Designing a minibinder against Vsr

The target is the bacterial DNA mismatch endonuclease Vsr.

Target sequence: MPAPAKLLAPPASNEAVRKSMKGNKRSNTKPELLVRERLRAAGLTGYRLQWKVPGHPDVAWPGKRVALFVNGCFWHRCPHCKPSMPKSNVEYWVVKFERNVERDERSRAALEELGWTVHVIWECQLKKKTIDDTFAALLPALAEELGKELKGI

Starting binder sequence: QISPAILARAAIRYAAQGEDGFRWFLEQFRHVLRDERFREALRRRAPKADSEEARYARRLLEAAERLQQ

Predicted structure:
Amino acid sequence: MPAPAKLLAPPASNEAVRKSMKGNKRSNTKPELLVRERLRAAGLTGYRLQWKVPGHPDVAWPGKRVALFVNGCFWHRCPHCKPSMPKSNVEYWVVKFERNVERDERSRAALEELGWTVHVIWECQLKKKTIDDTFAALLPALAEELGKELKGI
Amino acid sequence: QISPAILARAAIRYAAQGEDGFRWFLEQFRHVLRDERFREALRRRAPKADSEEARYARRLLEAAERLQQ
Repeated sequence: MPAPAKLLAPPASNEAVRKSMKGNKRSNTKPELLVRERLRAAGLTGYRLQWKVPGHPDVAWPGKRVALFVNGCFWHRCPHCKPSMPKSNVEYWVVKFERNVERDERSRAALEELGWTVHVIWECQLKKKTIDDTFAALLPALAEELGKELKGI
Repeated sequence: QISPAILARAAIRYAAQGEDGFRWFLEQFRHVLRDERFREALRRRAPKADSEEARYARRLLEAAERLQQ
């Protein structure tokens, strides 16, 4: 297939693509730190990071089989904020993004087959305008799943 | 050559983003819509059951059929 050679070093087509290629960190991102700060403030501690189960969830409580993923909207194709569509190298990026989404779906399904409850927080849900609503919905569900009472409420 | 199954999943995802995503996919991948392998991959995702995925897949198949005319 001749297409791979043209796609090995795609030109930067937009700001989101450039950031994805440059800042490919796997842990301790700003969104992850914001999430952990809110969990700690609510008394939901005792979690593990990058636990060795399908998908290596960013935050996990293995004893209760609760997993939490913190996803970048562009890379994981957030269904809420409609991340930008590629402007160049369209076939390359469409395939790349879809494979990422497929991997995320497989990881979630595998965790659920193992009896895990899976939560996903998107980067757009952690902005100043959205973060309080996000945690108002998430924290009671986590507390119930973990058998814990929320602090500071 | 890109896998028809991957393209079918992508097509449905962009159609689900609304009219802009649907039109964008049709414009960028018009020749793929004429590929029987792609249409068959869409048919597998358009079962009789009423779901959003099935509705988007059927809408894409209708667009592909119009290109056959």

Every structure and binding outcome described here is predicted by computation, and none is measured in a laboratory.

1. Q: Binder loop residue Q1 grazes target M1, I2 rests on target E91 and V95, and S3 and A46 make no lasting contact. Do Q1D, I2L, S3D and A46I improve complementarity with the target? A: Yes, predicted binding improves, and this variant becomes the running best. D3 forms a salt bridge with target R99, while L2 only brushes E91, and D1 and I46 hold no steady contact. The new charge pair may explain the gain, though no replacement is tested alone.

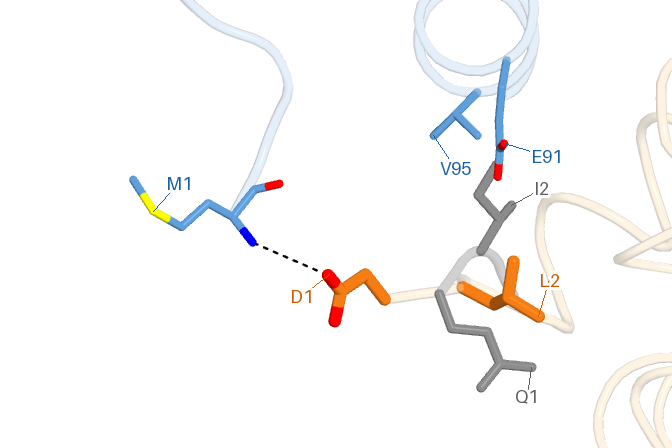
I2L and Q1D beside target M1, E91 and V95, with old side chains gray, new ones orange and target residues blue. Throughout, dashed lines are the polar contacts of just the one model drawn; the text follows the consensus of the predictions, so the two can differ.

2. Q: In the binder's first helix, I6 meets target V95, E98 and R99, and Y14 meets M85 and V94. Second-helix W24 covers target M85, V90 and V94, and loop residue F29 covers V90, E91 and V94. Assume I6V, Y14E, W24L and F29Y are introduced. Is binding predicted to drop? A: Yes, steeply, so the running best stays. The variant cannot be placed reliably on the target. Losing the rings at 14 and 24 plausibly uncovers a hydrophobic patch.

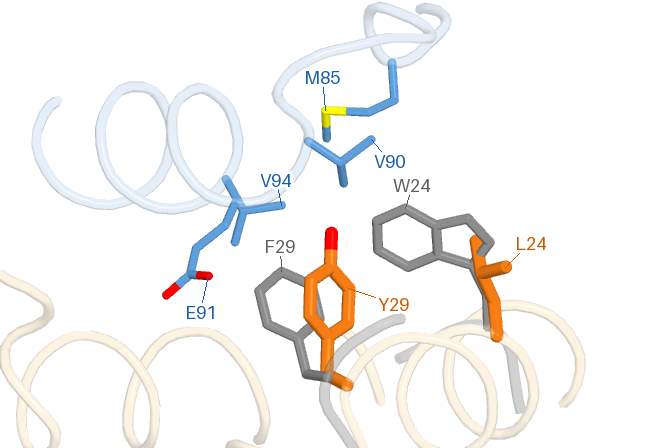
F29Y and W24L, overlaid on the earlier pose, with target M85, V90, E91 and V94.

3. Q: First-helix R13 pairs with target E98 and E105 and leans on V101, while binder Y14, W24 and F29 gather around target V94. Does the R13S, Y14M, W24M, F29M variant outperform the running best? A: No, it is predicted to underperform badly and is discarded. No convincing bound arrangement emerges. Serine cannot supply arginine's charge, and flexible methionines probably substitute poorly for broad aromatic surfaces.

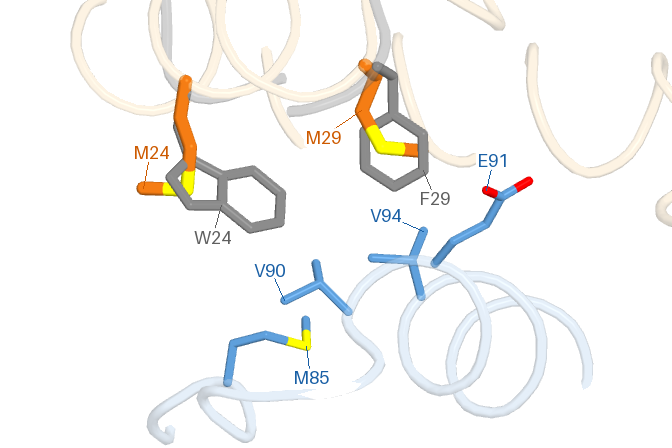
W24M and F29M, superimposed on the earlier pose, near target M85, V90, E91 and V94.

4. Q: First-helix R9 lies against target E98 and E102 and forms salt bridges with E98 and E105. Second-helix Q28 skims target V90. Do R9W and Q28Y improve the fit? A: No, modelled binding worsens greatly, and neither is kept. The binder's placement becomes uncertain. A likely cause is that tryptophan puts uncharged bulk among glutamates that suit a positive partner.

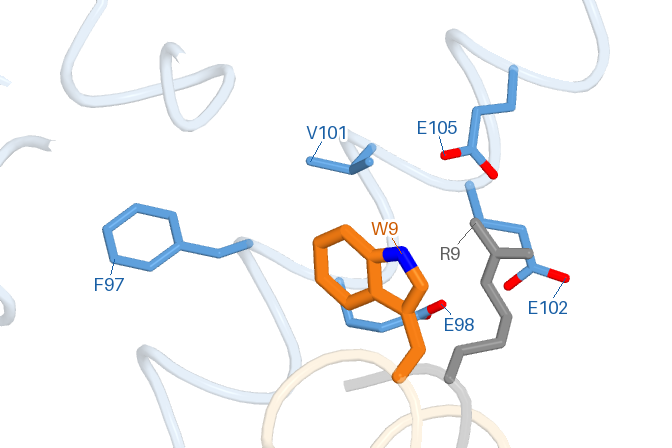
R9W with target F97, E98, V101, E102 and E105.

5. Q: Binder F29 sits on target V90, E91 and V94, and third-helix H31 hydrogen-bonds to E91. Binder helix residues A5 and R30 have no steady partner. Suppose we make A5D, F29L, R30P and H31R. Is binding predicted to fall? A: No, it is predicted to rise, and all four enter the running best. L29 contacts target V90 and E91, while R31 just reaches E91, and D5 and P30 make no lasting contact. Binder L2 now settles on target E91 and V95, and binder V32 on E91. The salt bridges from D3 to target R99 and from R9 to target E105 lapse, as does Y14's contact with target M85. Closer packing around E91 may outweigh these losses.

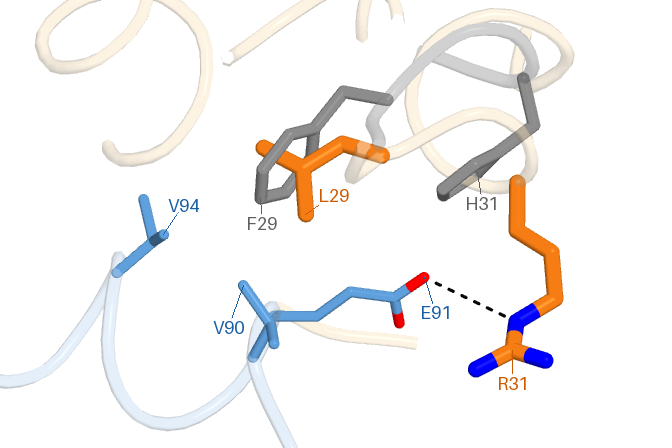
F29L and H31R beside target V90, E91 and V94.

6. Q: Binder L2 touches target E91 and V95, R9 engages E98 and E102, L29 touches V90 and E91, and R31 grazes E91. Does the L2K, R9Y, L29V, R31H variant bind better than the running best? A: No, it is computed to do far worse and is set aside. It finds no dependable docking position. Removing R9's charge while disturbing two leucine contacts may cost too much at once.

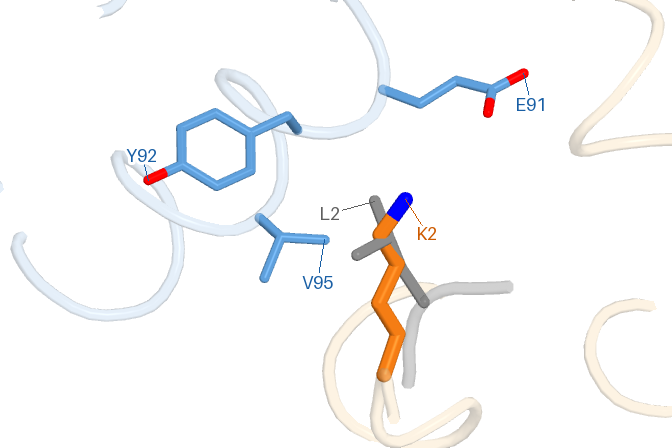
L2K, laid onto the earlier pose, with target E91, Y92 and V95.

7. Q: Binder R9 forms a salt bridge with target E98, and loop residue L29 covers target V90 and E91. Do R9M and L29G make the surfaces more complementary? A: No, predicted binding deteriorates sharply, and the running best stands. The modelled complex is unreliable. Methionine offers length without charge, and glycine removes a side chain and may loosen the loop, so either could be responsible.

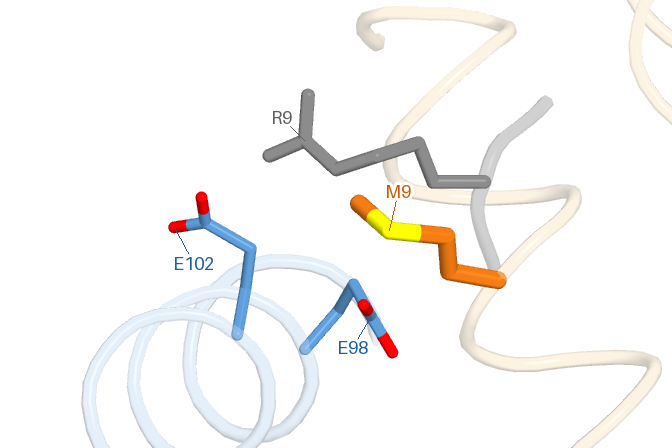
R9M next to target E98 and E102.

8. Q: Binder I6 lies across target V95, E98 and R99, with its neighbour L7 also on V95. In the third helix, R31 brushes target E91 and V32 presses against it. Assume I6D, L7N, R31N and V32K are introduced. Is binding expected to drop? A: Yes, by a wide margin, and none is retained. No trustworthy pose results. Polar groups probably suit target V95 poorly, and D6 may also repel target E98.

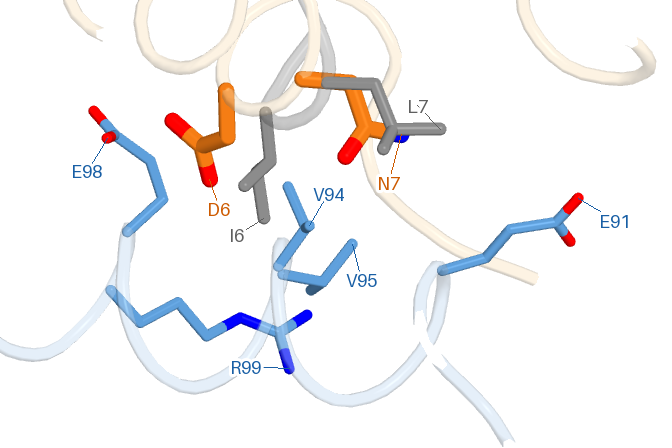
I6D and L7N, overlaid on the earlier pose, with target E91, V94, V95, E98 and R99.

9. Q: Binder I6 contacts target V95, E98 and R99, whereas loop residue A49 has no regular target contact. Does the I6V, A49G variant outperform the running best? A: Yes, it is predicted to bind better and takes over as the running best. V6 keeps the same partners, and G49 gains none. The contacts do not explain the gain. Perhaps the smaller, still beta-branched valine seats more easily, but A49G could also contribute.

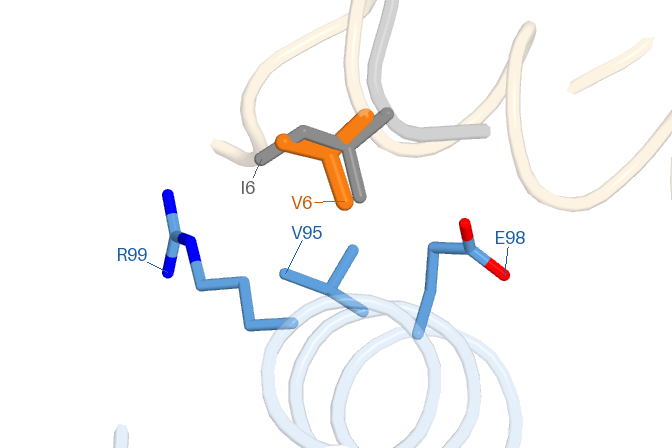
I6V against target V95, E98 and R99.

10. Q: Binder L2 meets target E91 and V95. Along the first helix, L7 touches target V95, R9 engages E98 and E102, and A10 sits against E98. Do L2S, L7M, R9Y and A10W improve complementarity? A: No, computed binding is much poorer, and the variant is dropped. Its position on the target is unresolved. Tryptophan may crowd the space alanine occupies, while tyrosine cannot preserve R9's salt bridge.

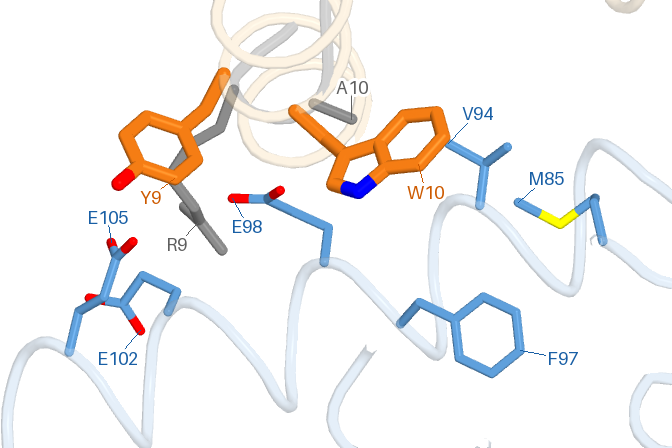
A10W and R9Y, placed on the earlier pose, with target M85, V94, F97, E98, E102 and E105.

11. Q: Binder V6 nestles among target V95, E98 and R99, and A10, a helical turn away, touches E98. With V6M and A10F, is binding predicted to weaken? A: Yes, greatly, so neither carries forward. The binder shifts: F10 reaches target M85, V94 and E98, while M6 keeps V95 and E98 but misses R99. Binder L7 leaves target V95, and R9 trades its packing against E98 and E102 for a salt bridge to E102. Binder Y14 and Q17 pick up target M85 and K82, respectively. The larger side chains seem to lever the helix out of its seat, at a cost the new contacts do not repay.

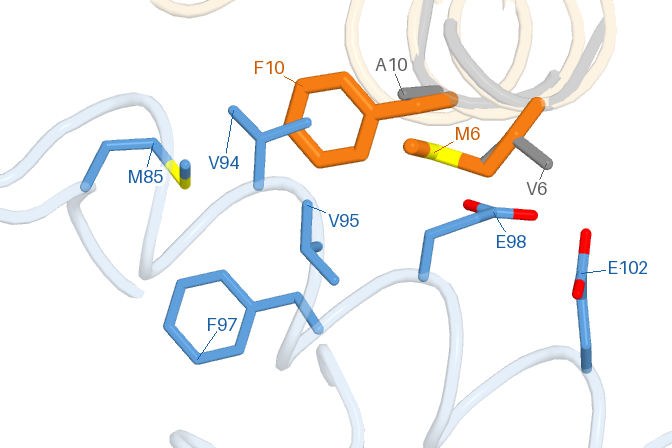
V6M and A10F, with the old binder laid onto the new pose, near target M85, V94, V95 and E98.

12. Q: Binder V6 touches target V95, E98 and R99, and Q28 only skims target V90. Does the V6L, Q28L variant surpass the running best? A: No, its predicted binding falls far short, and it is not kept. In a shifted pose, L28 rests on target V90, but L6 retains only E98. Binder L7 again loses target V95, R9 swaps its packing for a salt bridge to E102, and Y14 gains M85. This echo of the previous variant suggests that a longer side chain without beta-branching fits position 6 poorly.

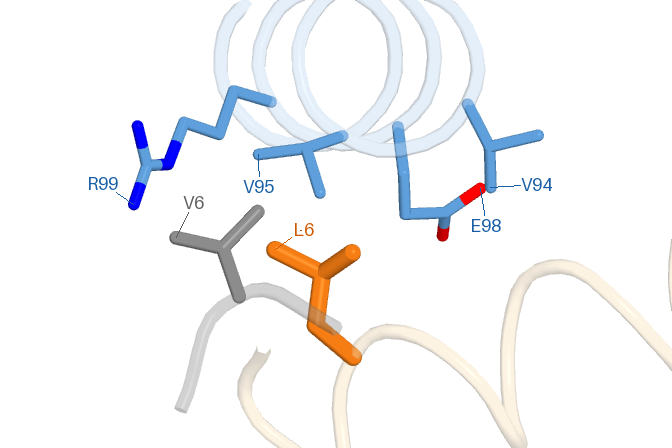
V6L with target V94, V95, E98 and R99.

13. Q: In the running best as now modelled, binder D3 again pairs with target R99, and R31 lies against target E91 and forms a salt bridge with it. Do D3S and R31Y improve the match to the target? A: No, predicted binding worsens severely, and both are rejected. No clear binding mode appears. Each replacement removes a charge that faces an opposite one, which probably accounts for the loss, though their shares are unknown.

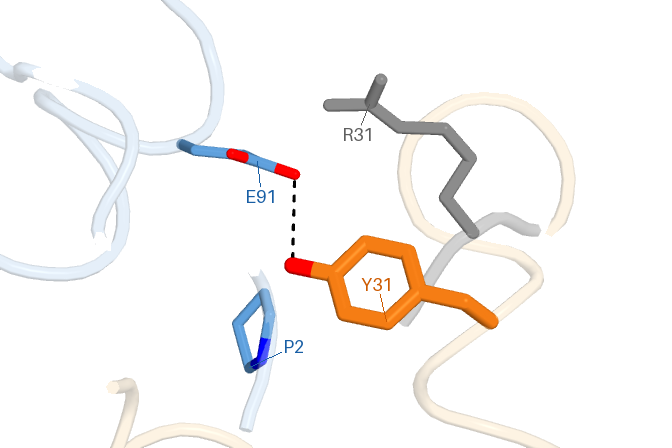
R31Y near target P2 and E91.

14. Q: Binder V6 contacts target V95, E98 and R99, L29 now covers V90, E91 and V94, and R31 pairs with E91. Second-helix E27 has no steady partner. Assume V6I, E27R, L29F and R31H are introduced. Is binding predicted to decline? A: Yes, heavily, leaving the running best unchanged. The pose moves. F29 keeps the leucine's partners, I6 holds target V95 and E98 without R99, and neither R27 nor H31 makes lasting contact. Binder W24 loses target V94 and V32 loses E91, although R9 gains a salt bridge to E105 and Y14 reaches M85. Three replacements restore starting residues, and the lost pairing with target E91 may be part of the cost.

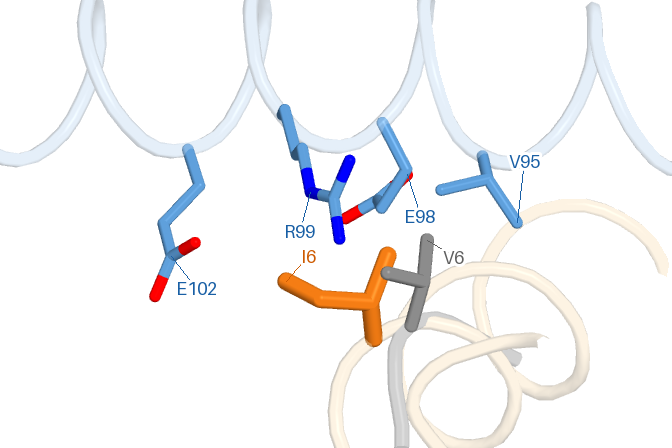
V6I beside target V95, E98, R99 and E102.

15. Q: Binder R9 and R13 both pair with target E98, and R13 also reaches E105 and V101. Binder D1 and Q28 lightly touch target K6 and V90, respectively. Does the D1T, R9Y, R13Y, Q28D variant outperform the running best? A: No, it is predicted to underperform greatly and is abandoned. It cannot be docked with confidence. Tyrosines presumably leave the target's glutamate cluster without the countercharge that the arginines provide.

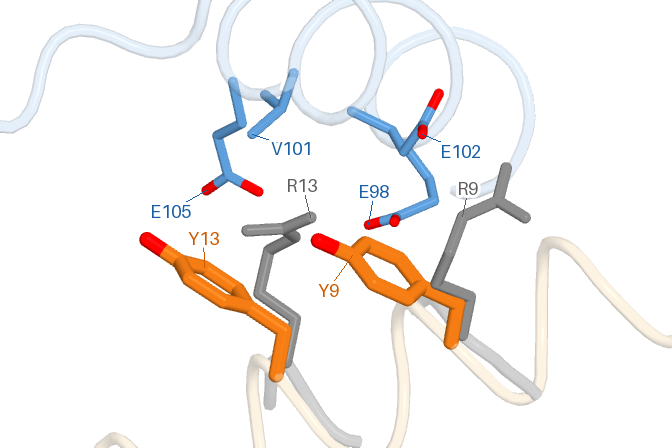
R13Y and R9Y, superimposed on the earlier pose, with target E98, V101, E102 and E105.

16. Q: Binder L2 rests on target E91 and V95, R9 engages E98 and E102, W24 spans M85, V90 and V94, and R31 pairs with E91. Do L2I, R9S, W24F and R31M improve complementarity? A: No, modelled binding is far worse, so the running best holds. I2 and F24 keep their predecessors' partners. S9 touches target E98 and hydrogen-bonds to it and E102, while M31 has no steady contact. The salt bridges from positions 9 and 31 are gone, suggesting that neutral hydrogen bonds do not make up for them, although the smaller ring at 24 may matter too.

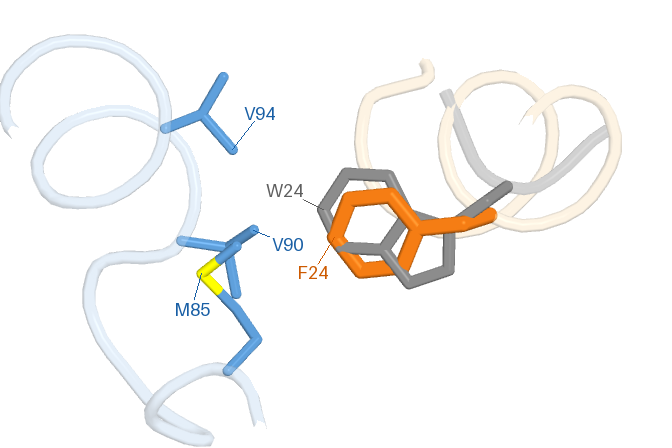
W24F against target M85, V90 and V94.

17. Q: Binder D3 pairs with target R99, V6 meets V95, E98 and R99, L7 touches V95, and A10 touches E98. Suppose we make D3E, V6F, L7K and A10N. Is binding predicted to drop? A: Yes, sharply, and none is adopted. No reliable complex is found. E3 preserves the negative charge, so added bulk at 6 and 10, and a lysine facing target V95, seem the likelier causes.

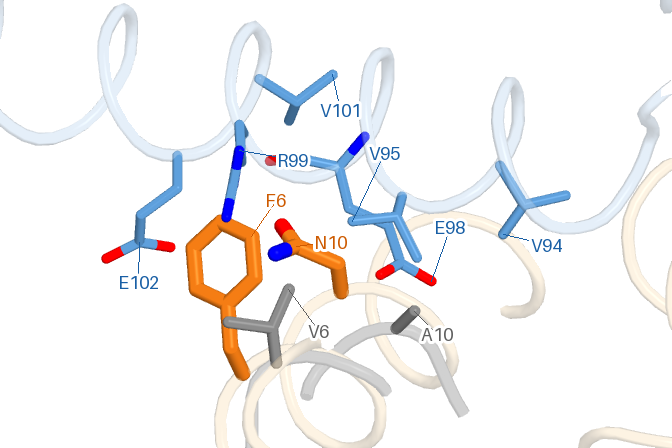
V6F and A10N with target V94, V95, E98, R99, V101 and E102.

The best design overall is variant 9, which is predicted to bind far better than the start and has a confidently modelled interface. It carries Q1D, I2L, S3D, A5D, I6V, F29L, R30P, H31R, A46I and A49G.

Final binder sequence: DLDPDVLARAAIRYAAQGEDGFRWFLEQLPRVLRDERFREALRRRIPKGDSEEARYARRLLEAAERLQQ

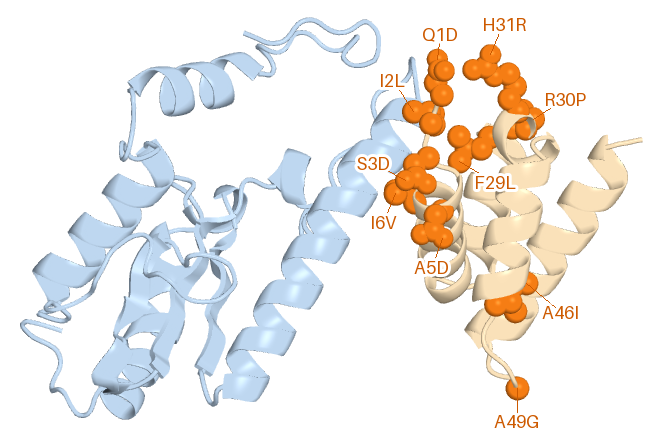
The whole final complex, with the target pale blue, the binder pale orange and side chains that differ from the start as orange spheres.

What does Vsr want from a binder? Because the replacements always come in groups, preferences at single positions are inferences. The predictions favor matching the charges along the target helix from V90 to E105. That means arginines at binder positions 9 and 13 facing target E98, E102 and E105, another at 31 facing target E91, and an aspartate at 3 facing target R99.

They also favor well-sized hydrophobic side chains. Binder L2 and L7 cover target V95, W24 spans target M85, V90 and V94, and L29 and V32 close in around target E91. Where the binder's first helix meets target E98, compact residues fare best, with valine at 6 and alanine at 10. The predictions argue against enlarging those two positions, neutralizing the interface arginines, turning polar groups toward target V95, or trimming the side chains of binder W24 and L29.